Scientist: How does a small helical binder grip a site built largely from loops, where greasy side chains sit among charges and polar backbone groups? Covering the greasy parts risks burying polar atoms without partners. The target is a thioredoxin domain-containing protein from Bacillales, and the minibinder has 63 residues.

The target sequence is: MKKLLSAFVMIGALLLAGCGQQGIVDPLNWPVEEFEFVNQEGQNFGLDDLEGKIWVADFIFTNCPDICPPMTANMLKLQDMVKEENLDNVEFISFSVDPEVDKPETLKEFGERFSVDFSSWNFLTGYSQKEIETFAMDNFKTIVQKPENGDAVIHQSYFYLVDQNGQIMKSYSGLNDTPFEDIIKDIKTLQ

The starting binder is: GEEERRRKLAAYIRQAIRQVELTAKLLQEVIDDGGENDPQEVEYVRDQLIEATAHLARLKAQQ

Predicted starting complex, target first:
Amino acid sequence: MKKLLSAFVMIGALLLAGCGQQGIVDPLNWPVEEFEFVNQEGQNFGLDDLEGKIWVADFIFTNCPDICPPMTANMLKLQDMVKEENLDNVEFISFSVDPEVDKPETLKEFGERFSVDFSSWNFLTGYSQKEIETFAMDNFKTIVQKPENGDAVIHQSYFYLVDQNGQIMKSYSGLNDTPFEDIIKDIKTLQ
Amino acid sequence: GEEERRRKLAAYIRQAIRQVELTAKLLQEVIDDGGENDPQEVEYVRDQLIEATAHLARLKAQQ
Repeated sequence: MKKLLSAFVMIGALLLAGCGQQGIVDPLNWPVEEFEFVNQEGQNFGLDDLEGKIWVADFIFTNCPDICPPMTANMLKLQDMVKEENLDNVEFISFSVDPEVDKPETLKEFGERFSVDFSSWNFLTGYSQKEIETFAMDNFKTIVQKPENGDAVIHQSYFYLVDQNGQIMKSYSGLNDTPFEDIIKDIKTLQ
Repeated sequence: GEEERRRKLAAYIRQAIRQVELTAKLLQEVIDDGGENDPQEVEYVRDQLIEATAHLARLKAQQ
């Protein structure tokens, strides 16, 4: 009787685990600090605007002819997939790592070149170079550095999945072999 | 022209070398600060170094 009851409980627990969605496996759980920046429309945009939303972030700049165009094309594909899957409350955030060059109108023109949907994608500026270099390290543990000679900004080519509470959950390649299906699956897991 | 392309590629290679150096330094710092207590951060920074190194290799192949 006792062993049969224990076996039934063990089987029931396995069935529940197999039927339910699990959270992100081994999530980073890095909190994003409060911020208030400026988007491509010249409007204030901050972490409070993302409360309750899942978001995918990257770091880009408009004078990056090598890796930023492919990264933006990959994020656009992800935006299109989110729409095709009817996933609500998903936002896309591109932080400029060259804010002294990337003014709101510059970022607007960049996004228009790729035909992005600005209704769920914000390109951010409105901070100093020192601020973005510190912000990237403190929150995303990633290097952003602009050389003094005015050359291109050093940054990573990753996408970051952030949950509804501003916790960075996972990172993915945003350039080579971007795992679109896995990103969509992880977004569905967080909903 | 060709001279402009060569100058831009050289700049990209310098930047990629710098990124590899900075990321390798960051990885060492994370390990020294007790990487066993946060193995996810060590793995994350290691993966950043792998990607930066692969990027540098791709740029050098264009020379």

Colleague: None of these binders has been made or assayed, so every structure and effect on binding is a prediction. Each variant is compared with the template, meaning the best design so far.

Scientist: What does Y44→F do? In the binder's second helix, Y44 lies against target W30, K141, Y158, Y160 and S171, and hydrogen-bonds to Y160 and the backbone of F140.

Colleague: It is expected to hurt, and no reliable bound arrangement emerges. Phenylalanine keeps the ring but lacks the hydroxyl, so lost hydrogen bonding is the likely cause.

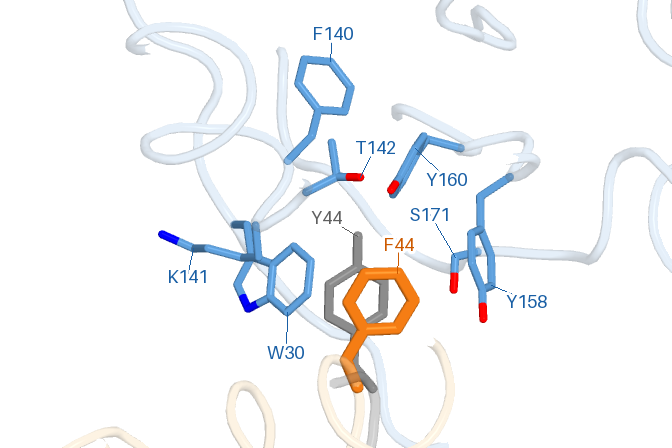
Y44→F near target W30, F140 and Y160, with the old side chain gray, the new one orange and target residues blue. Only one of the repeated predictions is pictured each time, with dashes for its possible hydrogen bonds; the discussion ignores those that don't recur across predictions.

Scientist: A turn along that helix, the backbone of D47 hydrogen-bonds to target Y158. What about D47→E?

Colleague: That variant is far less likely to bind, by the model, and cannot be placed with confidence. The charge is unchanged and the side chain only one carbon longer, so the backbone contact doesn't explain it.

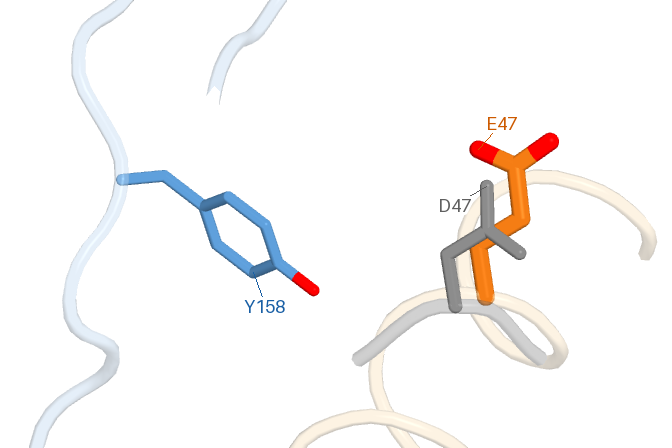
Binder mutation D47→E beside target Y158.

Scientist: And E51→D, further along the second helix? The glutamate rests against target Y158.

Colleague: This is predicted to be helpful, and the variant becomes the template. D51 still touches Y158 and now hydrogen-bonds to it. The shorter side chain probably sets the carboxylate at a better distance from the tyrosine hydroxyl.

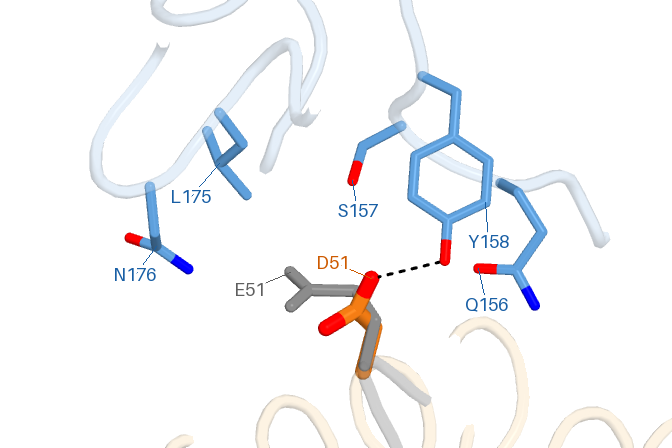
Binder mutation E51→D with target Q156, Y158 and N176.

Scientist: What if D47, with its backbone bond to target Y158, turns aromatic in D47→F?

Colleague: It is expected to hurt badly, leaving no dependable complex. Phenylalanine and glutamate are both larger than aspartate, so fit may matter, but the contacts establish no cause.

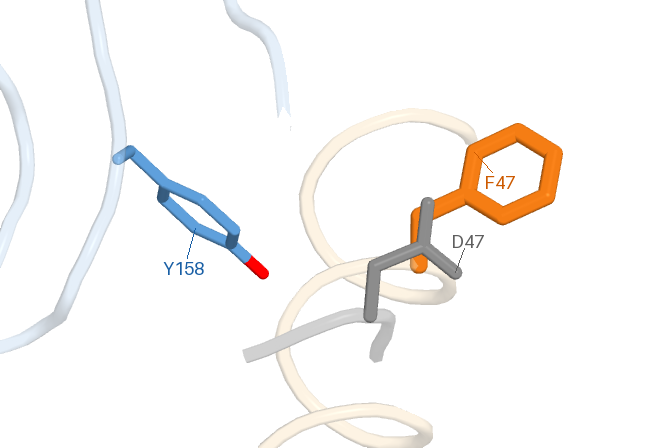
D47→F beside target Y158, with the variant laid onto the earlier design's pose.

Scientist: How does Y44→N fare? It replaces the ring lying among target W30, K141 and Y160 with a small amide.

Colleague: By the model, binding becomes much less likely, and the binder's placement is uncertain. Asparagine can hydrogen-bond, but it is probably too short to reach the tyrosine's partners or cover the same surface.

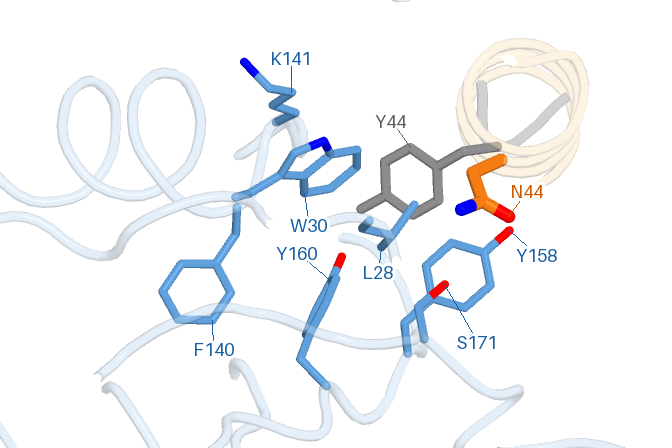
Binder mutation Y44→N among target W30, K141, Y158 and Y160.

Scientist: In the binder's first helix, Q15 touches P147, A152 and I154 on a target loop. What follows from Q15→T?

Colleague: The mutation is expected to help and is carried forward. T15 touches only A152, so added contact is not the explanation. Perhaps a compact side chain gives up less freedom on binding than a flexible glutamine.

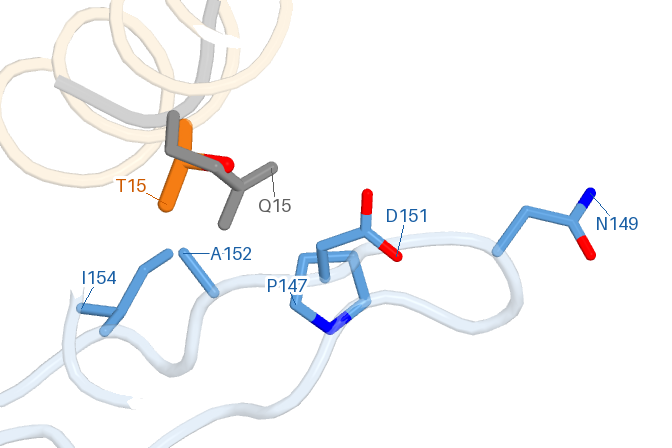
Binder mutation Q15→T facing target P147, A152 and I154.

Scientist: What about Y44→H? In this template the tyrosine contacts target W30, K141, Y158 and Y160, with hydrogen bonds to Y160 and the F140 backbone.

Colleague: It is predicted to be harmless but no improvement, so the template keeps tyrosine. Histidine retains the packing and the bond to Y160, though not the one to F140. Elsewhere, binder Q19 and T23 gain hydrogen bonds to target Q156, binder Q48 leans on target T142, and binder D51 loses its packing against Y158. Taken with phenylalanine and asparagine, this suggests that position 44 needs a ring that can also hydrogen-bond.

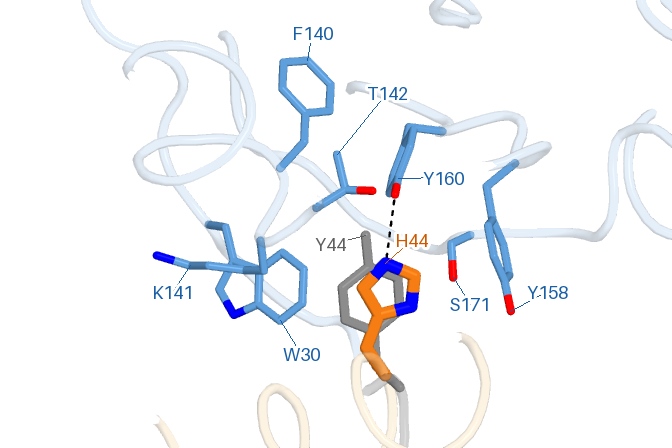
Binder mutation Y44→H among target W30, K141, Y158 and Y160.

Scientist: L26, in the first helix, sits against target M137 and I143. What does L26→I do?

Colleague: It is predicted to be very harmful. I26 reaches the same residues, but on the binder's other helix, Y44 loses contact with target Y158, and Q48 loses hydrogen bonds to target T142 and Y158. Isoleucine branches next to the backbone, which may alter how the helices sit on the target.

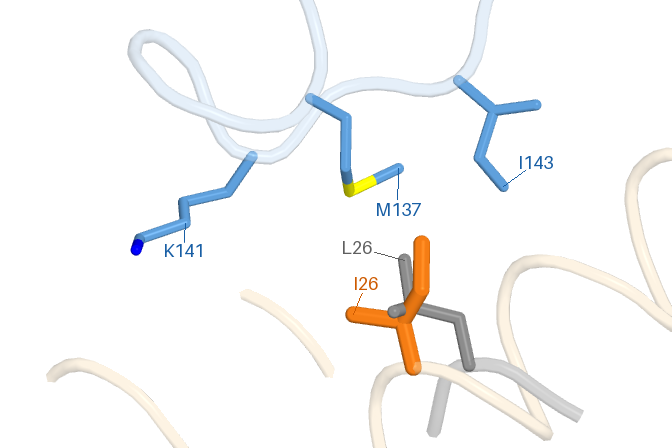
Binder mutation L26→I beside target M137, K141 and I143.

Scientist: One turn earlier, binder L22 touches target I143 and Q145. And L22→R?

Colleague: The model makes that variant much less likely to bind. R22 hydrogen-bonds to Q145 and touches target I154, but leaves I143. Binder Q40 loses its bond to the target's D26 backbone, and binder Q48 its bonds to target Q156 and Y158. A new polar contact apparently cannot pay for putting a charge by this hydrophobic patch.

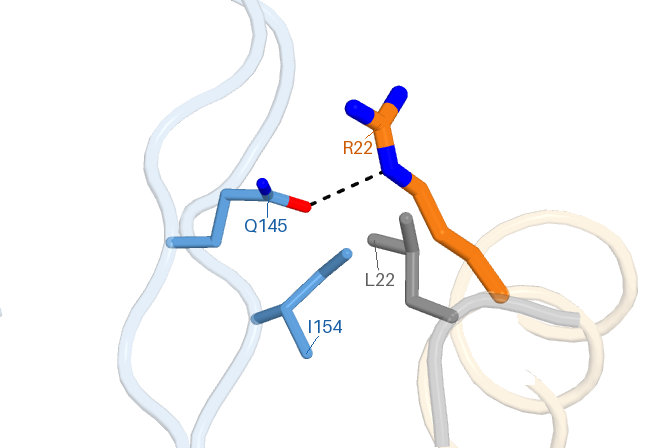
L22→R near target Q145 and I154, with the old binder laid onto the new pose.

Scientist: What happens with Y12→M? That first-helix tyrosine rests on P65, in another target loop.

Colleague: It is expected to help, and M12 joins the template. Methionine touches both P65 and target D66, while binder Q19 gains a hydrogen bond to target Q156. A flexible chain may follow this loop better than a rigid ring.

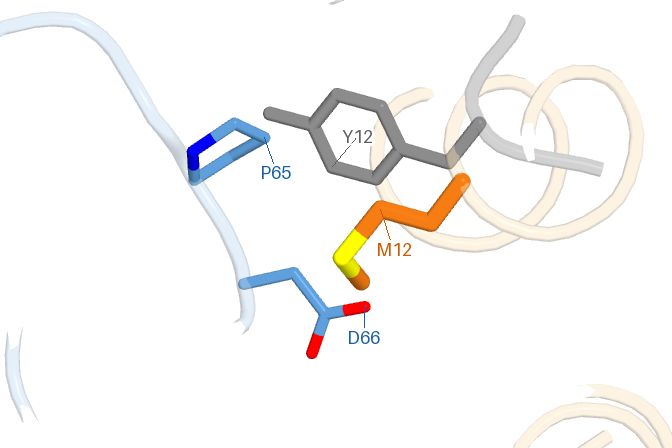
Binder mutation Y12→M against target P65 and D66.

Scientist: Now take Q19→L, L26→R and D47→Q together. Q19 touches target I154 and hydrogen-bonds to Q156 and the H155 backbone. L26 lies on target M137 and I143, and D47 has its backbone bond to target Y158.

Colleague: Together they are predicted to be helpful, and all three are kept. L19 nestles against target I143, I154 and Q156, R26 retains only M137, and Q47 just grazes Y158. Binder T15 gains target I154. Binder Y44 gains target L28 but loses Y158 and Y160, including the Y160 hydrogen bond. Leucine plausibly suits the two isoleucines, but no mutation here can be credited alone. Evidently position 47 need not be aspartate in this setting, and size alone cannot explain its earlier results.

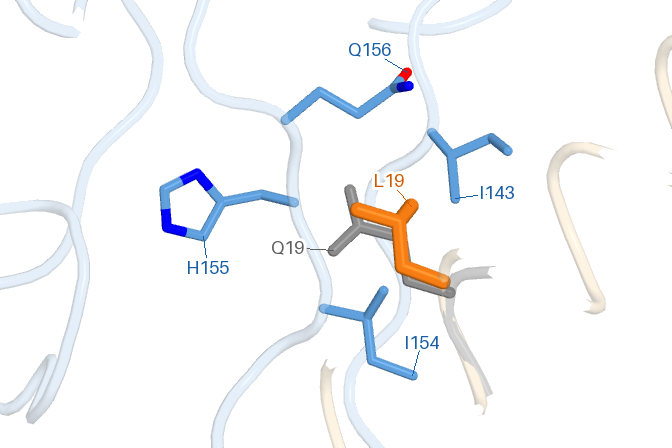
Binder mutation Q19→L among target I143, I154, H155 and Q156.

Scientist: With binder M12 lying across target P65 and D66, what does M12→I do?

Colleague: Binding is far less likely, by the model. I12 keeps only P65, and the binder shifts. Its L19 picks up target A152, and its R26 and L27 meet target I143. However, its R14 loses a salt bridge to target D151, and its T15 and R18 leave target I154. Since methionine also outranks tyrosine, a slender, unbranched shape seems to matter more than greasiness alone.

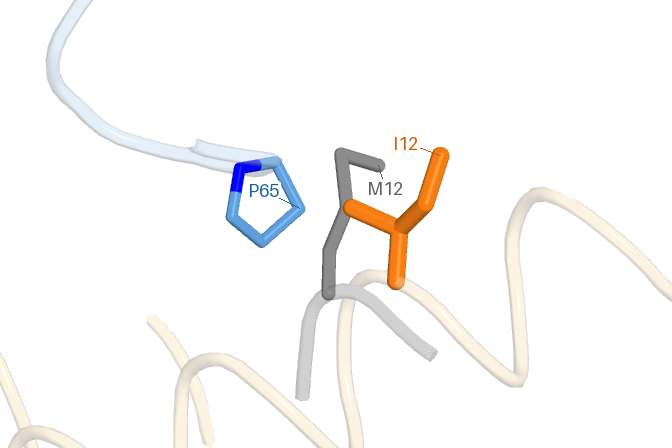
M12→I beside target P65, with the old binder laid onto the new pose.

Scientist: How about L19→F, Q48→K and L59→D in one variant? L19 contacts target I143, I154 and Q156. On the second helix, Q48 hydrogen-bonds to the target's K141 backbone and lies against Q156 and Y158, while L59 only brushes target D66.

Colleague: The combination is expected to hurt severely, and it yields no trustworthy arrangement to inspect. Phenylalanine might crowd its site, or lysine might bury a charge where an amide fits, but the three effects cannot be separated.

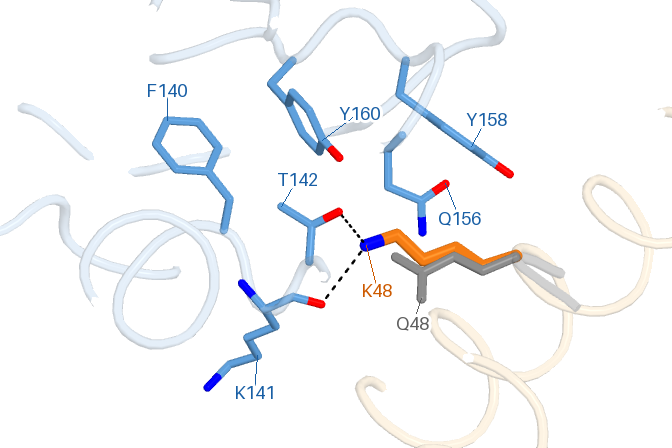
Binder mutation Q48→K among target K141, T142, Q156 and Y158.

Scientist: Early in the second helix, E41 leans on target K141. What is the outlook for E41→L?

Colleague: It is predicted to be strongly harmful. L41 still touches K141, but the binder moves. Its A16, T23 and R26 gain target D66, I154 and I143, respectively, while its M12 leaves D66, its T15 leaves I154, and its R14 loses the salt bridge to target D151. E41 forms a salt bridge with K141 in the starting design, though not in this template, so its charge may still help orient the binder.

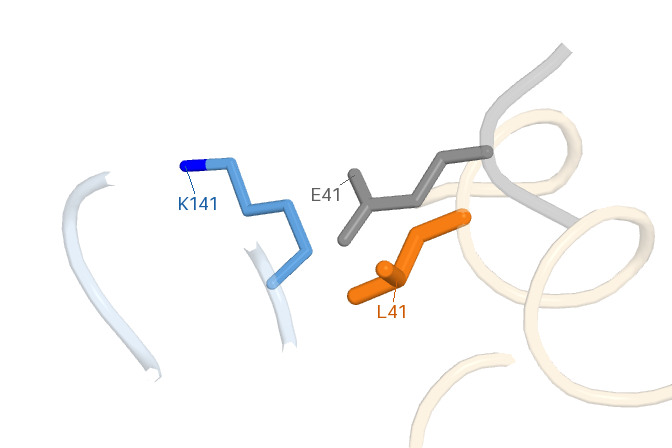
Binder mutation E41→L beside target K141.

Scientist: And R58→M, late in that helix, where the arginine hardly reaches target N176?

Colleague: It is expected to make no real difference, and the template stands. M58 has no consistent contact with the target, which fits a position at the rim of the interface.

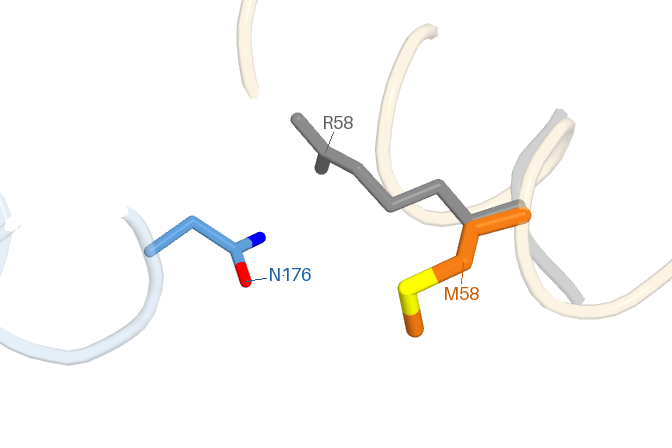
Binder mutation R58→M near target N176.

Scientist: Which design ranks best overall?

Colleague: The one carrying Y12→M, Q15→T, Q19→L, L26→R, D47→Q and E51→D. By the model, it is far more likely to bind than the starting design, and its interface is predicted with confidence.

Its sequence is: GEEERRRKLAAMIRTAIRLVELTAKRLQEVIDDGGENDPQEVEYVRQQLIDATAHLARLKAQQ

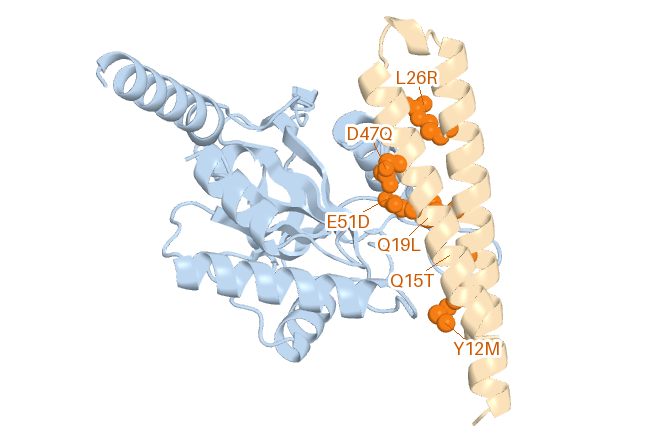
The whole final complex, with the target pale blue, the binder pale orange and side chains that differ from the start as orange spheres.

Scientist: So what does this target want from a binder?

Colleague: On the binder's first helix, the predictions favor a flexible, unbranched methionine at 12 against target P65 and D66, and a compact threonine at 15. Leucines at 19 and 22 cover target I143 and I154, though the evidence for 19 comes only from combined mutations. Binder R14 pairs with target D151.

On the second helix, they favor a hydrogen-bonding ring, tyrosine or histidine, at 44 beside target W30 and K141, glutamate at 41 near that lysine, and a short acid at 51 for target Y158. Binder Q40 and Q48 bond to the target's backbone and binder H55 to target D66, although no variant isolates their contributions.

The predictions argue against isoleucine at 12 or 26, arginine at 22, leucine at 41, glutamate or phenylalanine at 47, and removing either the ring or its polar group at 44. Even a chemically mild swap can disturb contacts well away from the mutation, so each needs judging across the whole interface.